Side-chain substitutions in a minibinder against a STAS domain protein

The starting design is a helical minibinder of 92 residues that lays its first helix, and the loop after it, against a STAS domain-containing protein from Flavobacteriaceae. All structures and binding effects described here are computed, not measured.

Target sequence: MKLIITGKDQEYKVEGSLIKMHIRDFKKEFNNVFEKENELTINLNGLTAIDNQGVAAIAQLHNEALSKNIKLTVIGFNNKGLPNRLGIHKIA

Starting design: MSEEEKKSERRIESLLLALEIQLGFPGISPEDAIEFLSSKEFQKELREALKNLKNPEKAIEKFIEILREYKDKGKLDEEDYEELVKEIKKVL

Modelled complex:
């Protein structure tokens, strides 16, 4: 159960799991991002698991971006084109 | 537009994103989506954001539009769509 975040060319790939135990690390990774970028993309294509806390963390980051007039786009959570993500669902 | 209303509109945009992630993530069931929409945290956040809007019914229609889009794509059947619409409208 690992969270891996890599950033390149204003795109941050979020891979592995984004659940309650990862929220602090997620927020820390993006702590200074709005100081360096005025536009960025969060790509969830590599996520295999997310819980309500993970969804809330992304929404909170999005709200912060809006408050700073930074365009934050979230992609890769629509299952089109994603290979073999069967059995991935929220953990209660 | 007042600062309170602008803040509320940003919160609506972020809650709309949260709903899209919840509905679009692979393996999420209609029961999971109902649990999300009926959650104390989501309902409270949505109700607070609606409080400062001039037209809260228009904001609610944005959420319903997302649900209808997912129904039209075949990701929700009619019964599940109607249940989710009911949950969203509870904040009114």
């Amino acid at each position: 159960m690992k969270l891996i975040i890599t950033g390149k060319d204003q795109e941050y790939k979020v891979e592995g799991s984004l659940i309650k135990m990862h929220i602090r690390d997620f927020k820390k990774e993006f702590n200074n991002v709005f100081e360096k970028e005025n536009e960025l993309t969060i790509n969830l294509n590599g996520l295999t698991a997310i819980d309500n806390q993970g969804v809330a963390a992304i929404a909170q980051l999005h709200n912060e971006a809006l408050s700073k007039n930074i365009k934050l786009t979230v992609i890769g959570f629509n299952n089109k084109g994603l290979p073999n993500r069967l059995g991935i669902h929220k953990i209660a | 537009m007042s600062e309170e209303e602008k803040k509320s509109e940003r919160r609506i945009e972020s809650l709309l994103l949260a709903l899209e992630i919840q509905l679009g993530f692979p393996g999420i069931s209609p029961e999971d989506a109902i649990e999300f929409l009926s959650s104390k945290e989501f309902q409270k956040e949505l109700r607070e954001a609606l409080k400062n809007l001039k037209n809260p019914e228009k904001a609610i229609e944005k959420f319903i539009e997302i649900l209808r889009e997912y129904k039209d794509k075949g990701k929700l059947d009619e019964e599940d769509y109607e249940e989710l619409v009911k949950e969203i409208k509870k904040v009114l």

Along binder helix 1, R10 rests against target L66 and S67, and S14 hydrogen-bonds to target H62 and the backbone of N63. Binder L17 meets target H62 and V74, E20 lies against target F77, and I21 sits among target V55, I58 and F77. Beyond the helix, binder F25 covers the target loop from L47 to I50.

The first step combines G27L, in the binder loop, with K73M, in helix 4, and outperforms the start in silico. Neither original residue holds a lasting contact. L27 now covers target L47, T48, A49 and I50, while M73 meets target K80. The binder resettles, bringing F25 to target L44 and I28 to target I50. Broader nonpolar coverage plausibly helps, though neither substitution is tested alone. Both are carried forward in the running best.

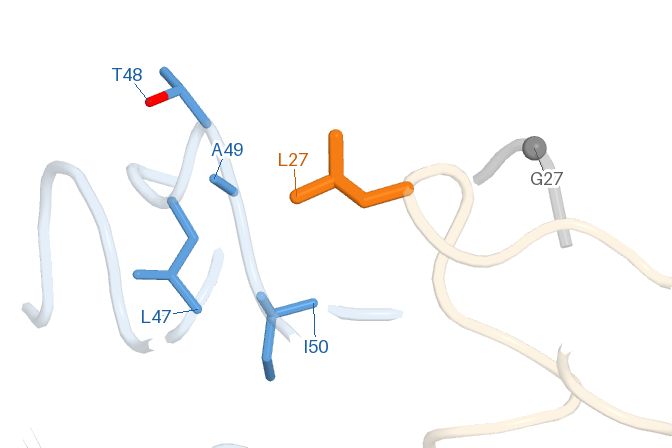
G27L beside target L47, T48, A49 and I50, with the old binder laid onto the new pose, the old side chain gray, the new one orange and target residues blue. These views use one predicted model apiece and draw its polar contacts as dashes; the description keeps to bonds found in a majority of the models.

Next, G24Y and M73D together leave the prediction about level. At the end of helix 1, glycine only grazes target F77 and N78, and tyrosine only grazes F77. D73 gives up target K80, suggesting that this contact is dispensable. The running best keeps G24 and M73.

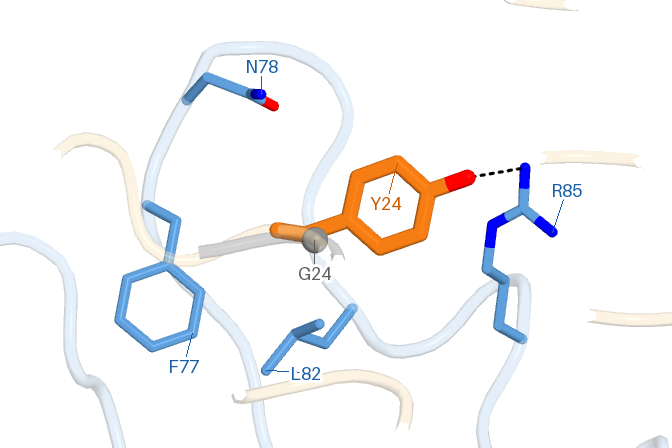
G24Y with target F77, N78, L82 and R85.

Pairing L17M with E20I in helix 1 is strongly disfavored by the calculation. In the running best, L17 touches target H62, V74 and L86; methionine keeps only H62. I20 retains target F77 and adds N79, L82 and P83, but cannot form glutamate's salt bridge to target R85. The new contacts apparently fail to repay those losses.

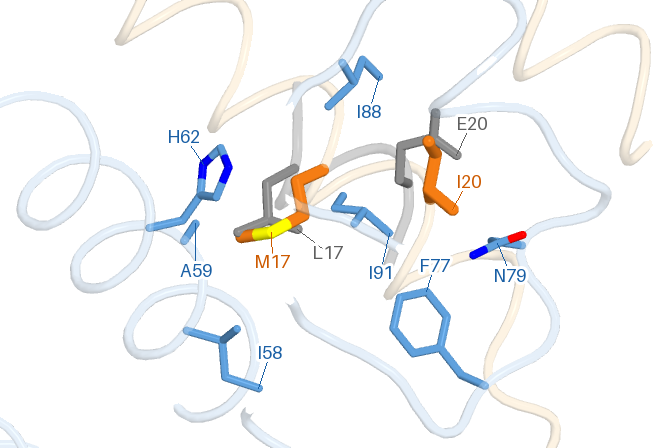
E20I and L17M with target residues including H62, F77 and N79.

S14L, on its own, comes out far behind in the prediction. The serine sits close against the target helix, hydrogen-bonding to H62 and the backbone of A59 and N63. With leucine, the binder cannot be placed reliably. The likely reason is that this spot needs a small polar group, and leucine adds bulk while removing the hydroxyl.

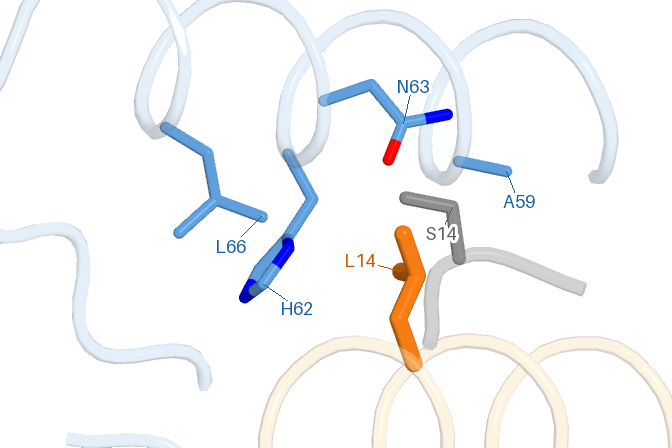
S14L with target A59, H62, N63 and L66.

The helix 1 pair A18I and Q22A is expected to hurt badly. Isoleucine turns alanine's faint contact with target V55 and A59 into a full one, while A22 loses glutamine's hydrogen bond to target N52 and its contact with V55. Either that loss or crowding at binder position 18 could be responsible.

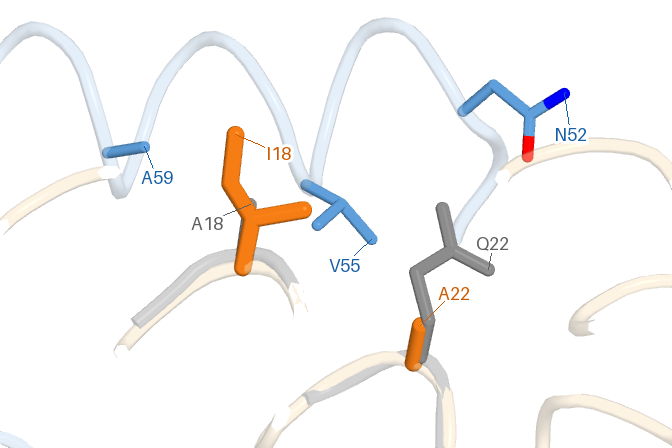
A18I and Q22A with target N52, V55 and A59.

With I21Y, the design underperforms in silico by a wide margin. Tyrosine keeps isoleucine's contacts with target V55 and I58 but leaves F77 for A59 and H62, hydrogen-bonding to the histidine. The binder moves, and its S14 loses the bonds to target H62 and N63. The long, polar-tipped ring seems to gain its bond at the serine's expense.

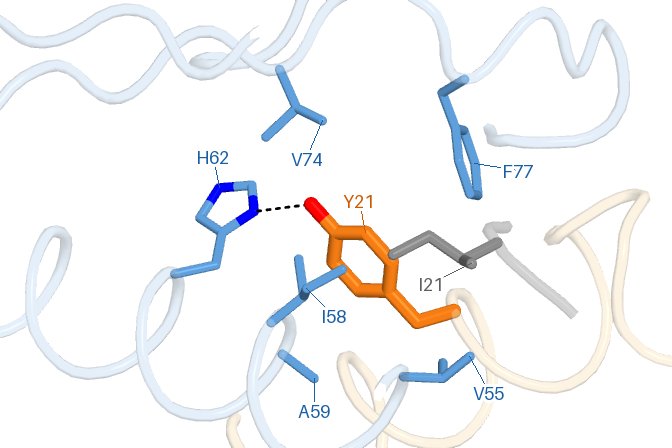
I21Y with target V55, I58, A59, H62, V74 and F77.

R10N with I21F is predicted to be very harmful. The shorter N10 holds target L66 but loses S67. F21 keeps the isoleucine's partners and extends to target L44 and I50, while binder F25 loses target L44 and binder L27 loses target L47 and A49. The ring may compete for space the binder loop already fills, although R10N could share the blame.

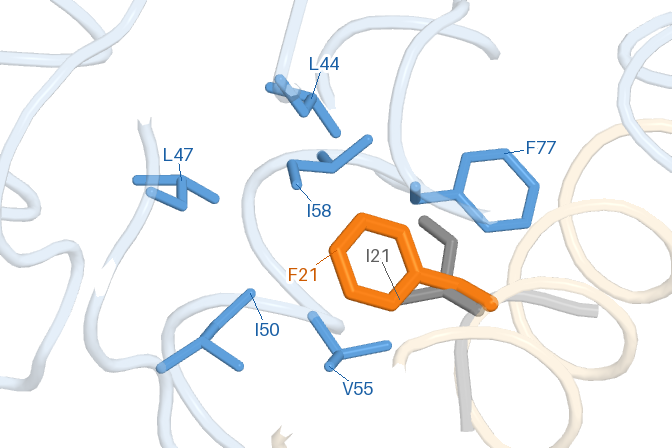
I21F with target L44, L47, I50, V55, I58 and F77.

The step combining R11E and S14Q falls far behind in the prediction. R11 only brushes target N63, whereas S14 supplies close hydrogen bonds, and the variant has no dependable modelled placement. Glutamine is polar, so together with S14L this suggests that size matters at binder position 14, with the caveat that a charge is reversed alongside it.

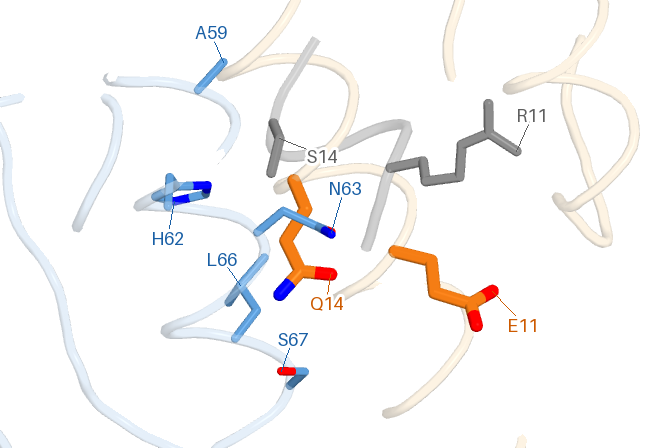
S14Q and R11E near target A59, H62, N63, L66 and S67, with the variant laid onto the earlier design's pose.

L17E alone is heavily disfavored by the calculation. Leucine's contacts with target H62, V74 and L86 give way to a complex whose arrangement is uncertain. Burying a carboxylate against this largely nonpolar patch would strip it of water with little compensation, which probably explains the result.

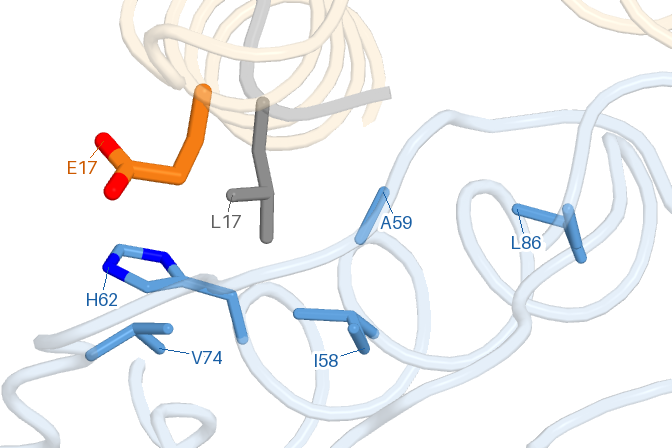
L17E with target I58, A59, H62, V74 and L86.

Making I21F and F25L together is expected to hurt greatly. Beforehand, I21 and F25 share target F77, and F25 also reaches target L44, L47 and I50. Afterward, no convincing docking emerges. Moving the aromatic ring from loop to helix keeps both positions hydrophobic, so shape appears to matter as well.

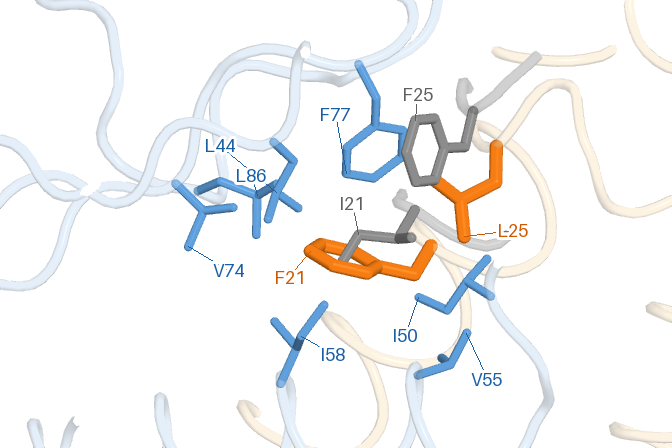
I21F and F25L with target residues including L44, I50, V55, I58 and F77.

E20I returns with E69K, in helix 4, and the pair underperforms in silico. Both glutamates form salt bridges with target R85 in the running best. I20 instead lies against target F77 and L82, while K69 touches target L82 and hydrogen-bonds to the backbone of G81. Losing both acidic partners of the arginine is a plausible cost.

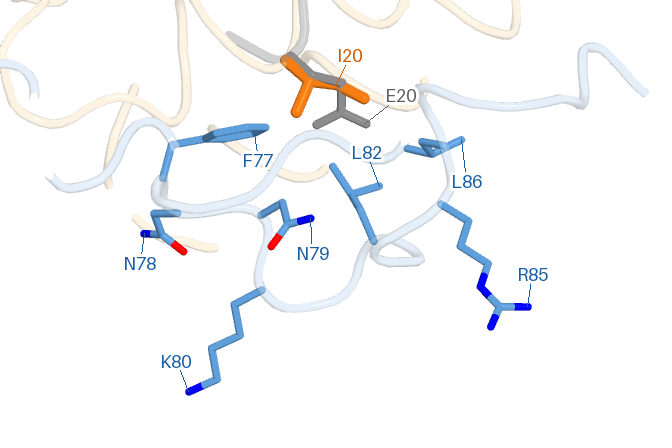
E20I with target residues including F77, L82 and R85.

For L17Y with F25L, the calculation is sharply unfavorable. Y17 keeps leucine's partners and adds target A59, but L25 loses target L44, L47 and the backbone hydrogen bond with F77. The binder changes position, and its S14 lets go of its bonds to target H62 and N63. An overfilled site under the helix, an underfilled one under the loop, or both could account for this.

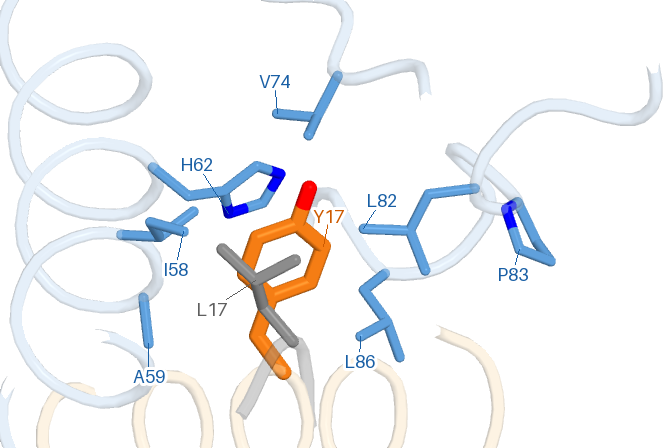
L17Y with target residues including A59, H62, V74 and L86.

In the binder loop, P26I comes out far behind in the prediction. Proline makes only glancing contact with target F77. Isoleucine reaches target N84, but the binder is displaced and its L27 leaves target L47, T48 and A49. Proline restricts the backbone, so its value may lie in holding its neighbors in place.

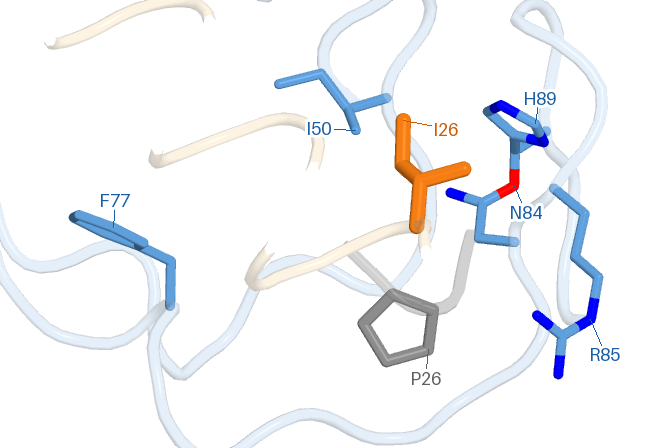
P26I with target I50, F77, N84, R85 and H89.

L17M, now by itself, is predicted to be harmful. Methionine keeps target H62 and V74, loses L86, and adds I58, A59 and I88. These contacts do not readily explain the decline, though a flexible chain may cost more to fix in place than compact leucine.

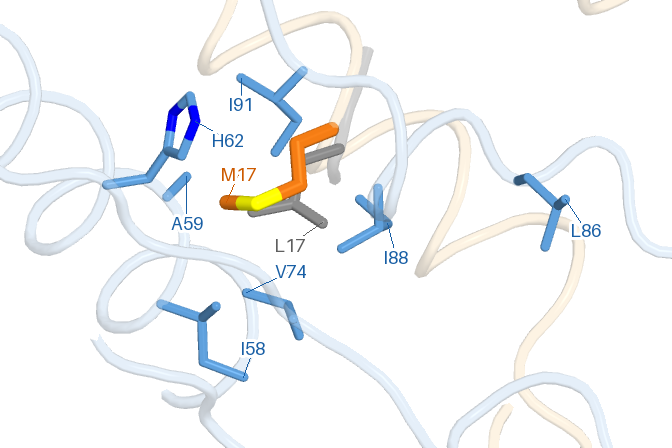
L17M with target residues including I58, H62, V74, L86 and I88.

Combining L17G and F25W makes the design underperform severely in silico. Glycine removes the side chain that meets target H62, V74 and L86 and tends to weaken a helix, while tryptophan enlarges the ring beside target L44 and F77. The modelled arrangement is too uncertain to separate these possible causes.

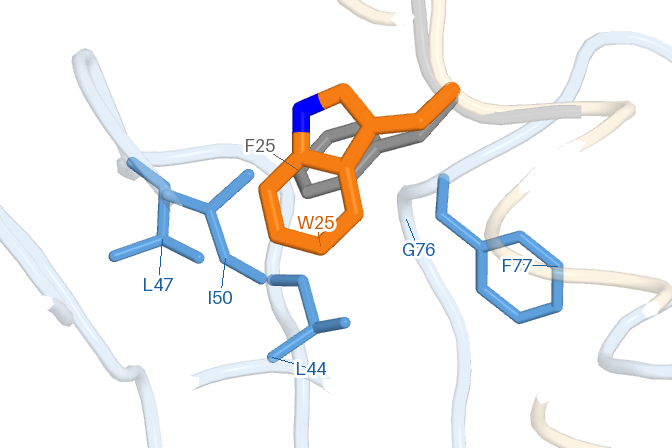
F25W near target L44, L47, I50, G76 and F77, with the variant laid onto the earlier design's pose.

L16W, in helix 1, is disfavored by the calculation. Leucine scarcely reaches target L86, and tryptophan finds no consistent partner, so the interface offers no clear explanation.

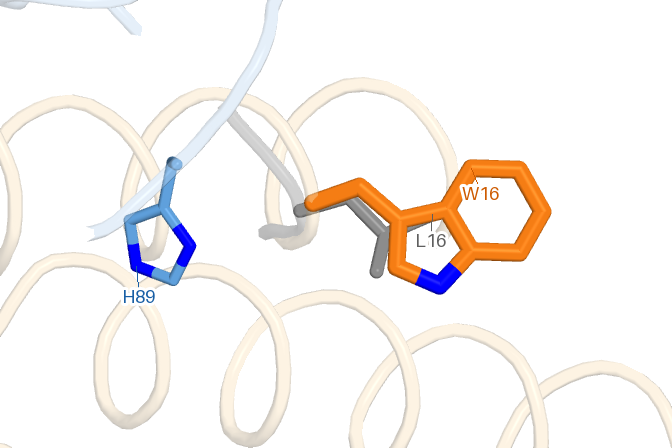
L16W with target H89.

In helix 4, E69H comes out ahead in the prediction. Glutamate's salt bridge with target R85 is replaced by histidine lying against the same residue. An imidazole ring can stack with arginine, and binder E65 forms a salt bridge with target R85 in this design, so a ring may be more useful here than another acid. H69 joins L27 and M73 in the running best.

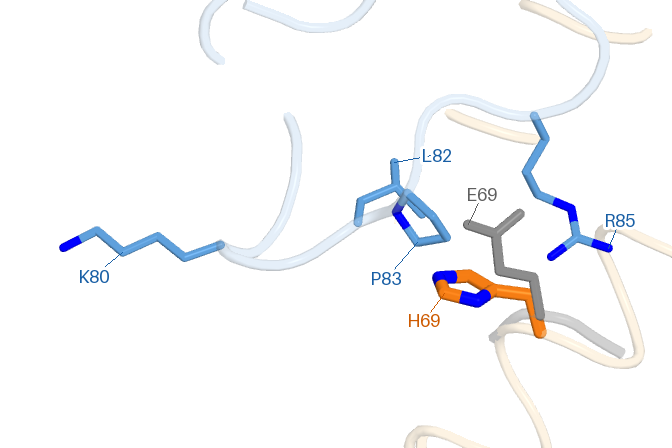
E69H with target K80, L82, P83 and R85.

R11Q is predicted to be harmless, though no improvement. Both side chains merely skim target N63, consistent with a peripheral position on helix 1. Binder R10 loses a backbone hydrogen bond to target N63 at no evident cost. The running best retains R11.

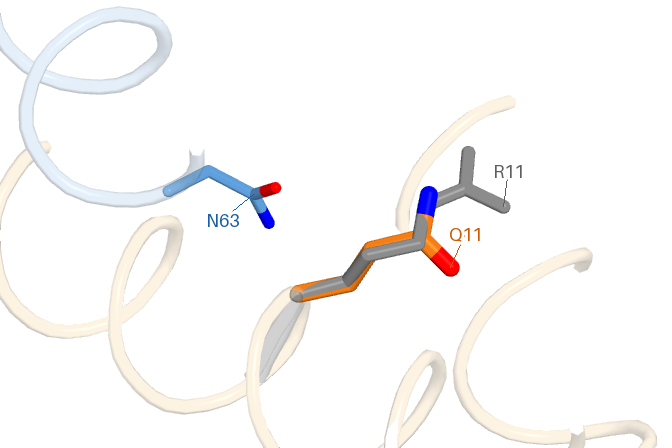
R11Q with target N63.

F25H together with the reversal H69E underperforms the running best in silico. H25 keeps target L44 and F77, including the backbone bond with F77, and adds a hydrogen bond to the L44 backbone, but loses L47 and I50. E69 makes no lasting contact here. A polar ring may suit this nonpolar patch less well, but undoing the earlier gain could also explain the result.

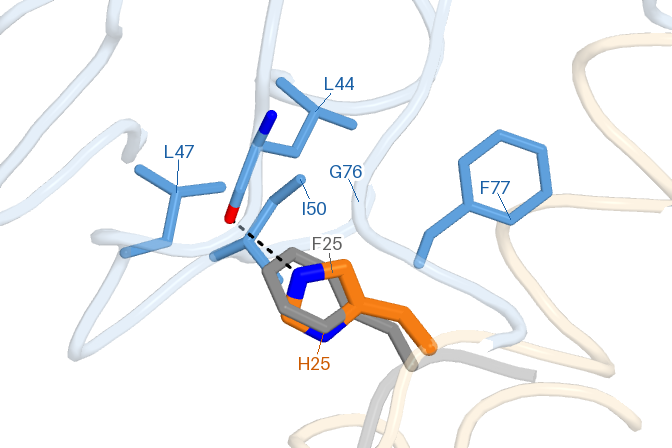
F25H with target L44, L47, I50, G76 and F77.

The overall best design carries G27L, K73M and E69H. It comes out far ahead of the start in the prediction, and its interface is modelled with confidence.

Final design: MSEEEKKSERRIESLLLALEIQLGFPLISPEDAIEFLSSKEFQKELREALKNLKNPEKAIEKFIEILRHYKDMGKLDEEDYEELVKEIKKVL

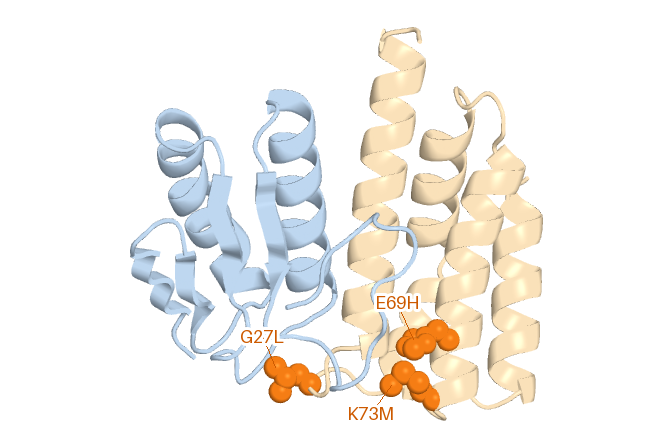
The whole final complex, with the target pale blue, the binder pale orange and the side chains that differ from the start as orange spheres.

Against this target, the predictions favor a closely fitted helix followed by a hydrophobic loop. On the binder helix, they favor a small hydrogen-bonding serine at 14 for target H62 and N63, leucine at 17 for target H62 and V74, and isoleucine at 21 for target V55, I58 and F77. Binder R10, E20 and Q22, facing target L66, F77 and N52 respectively, also look worth keeping, although each is changed only in a pair.

In the binder loop, the favored set is phenylalanine at 25 between target L44 and F77, proline at 26, and leucine at 27 across target L47 to I50, with the evidence for 25 and 27 coming from paired substitutions. On helix 4, histidine at 69 is favored against target R85, with binder E65 supplying the opposite charge. The calculations argue against bulk at binder position 14, charge or methionine at 17, aromatic rings at 21 and tryptophan at 16, and against new contacts that pull the serine or the loop away from their partners.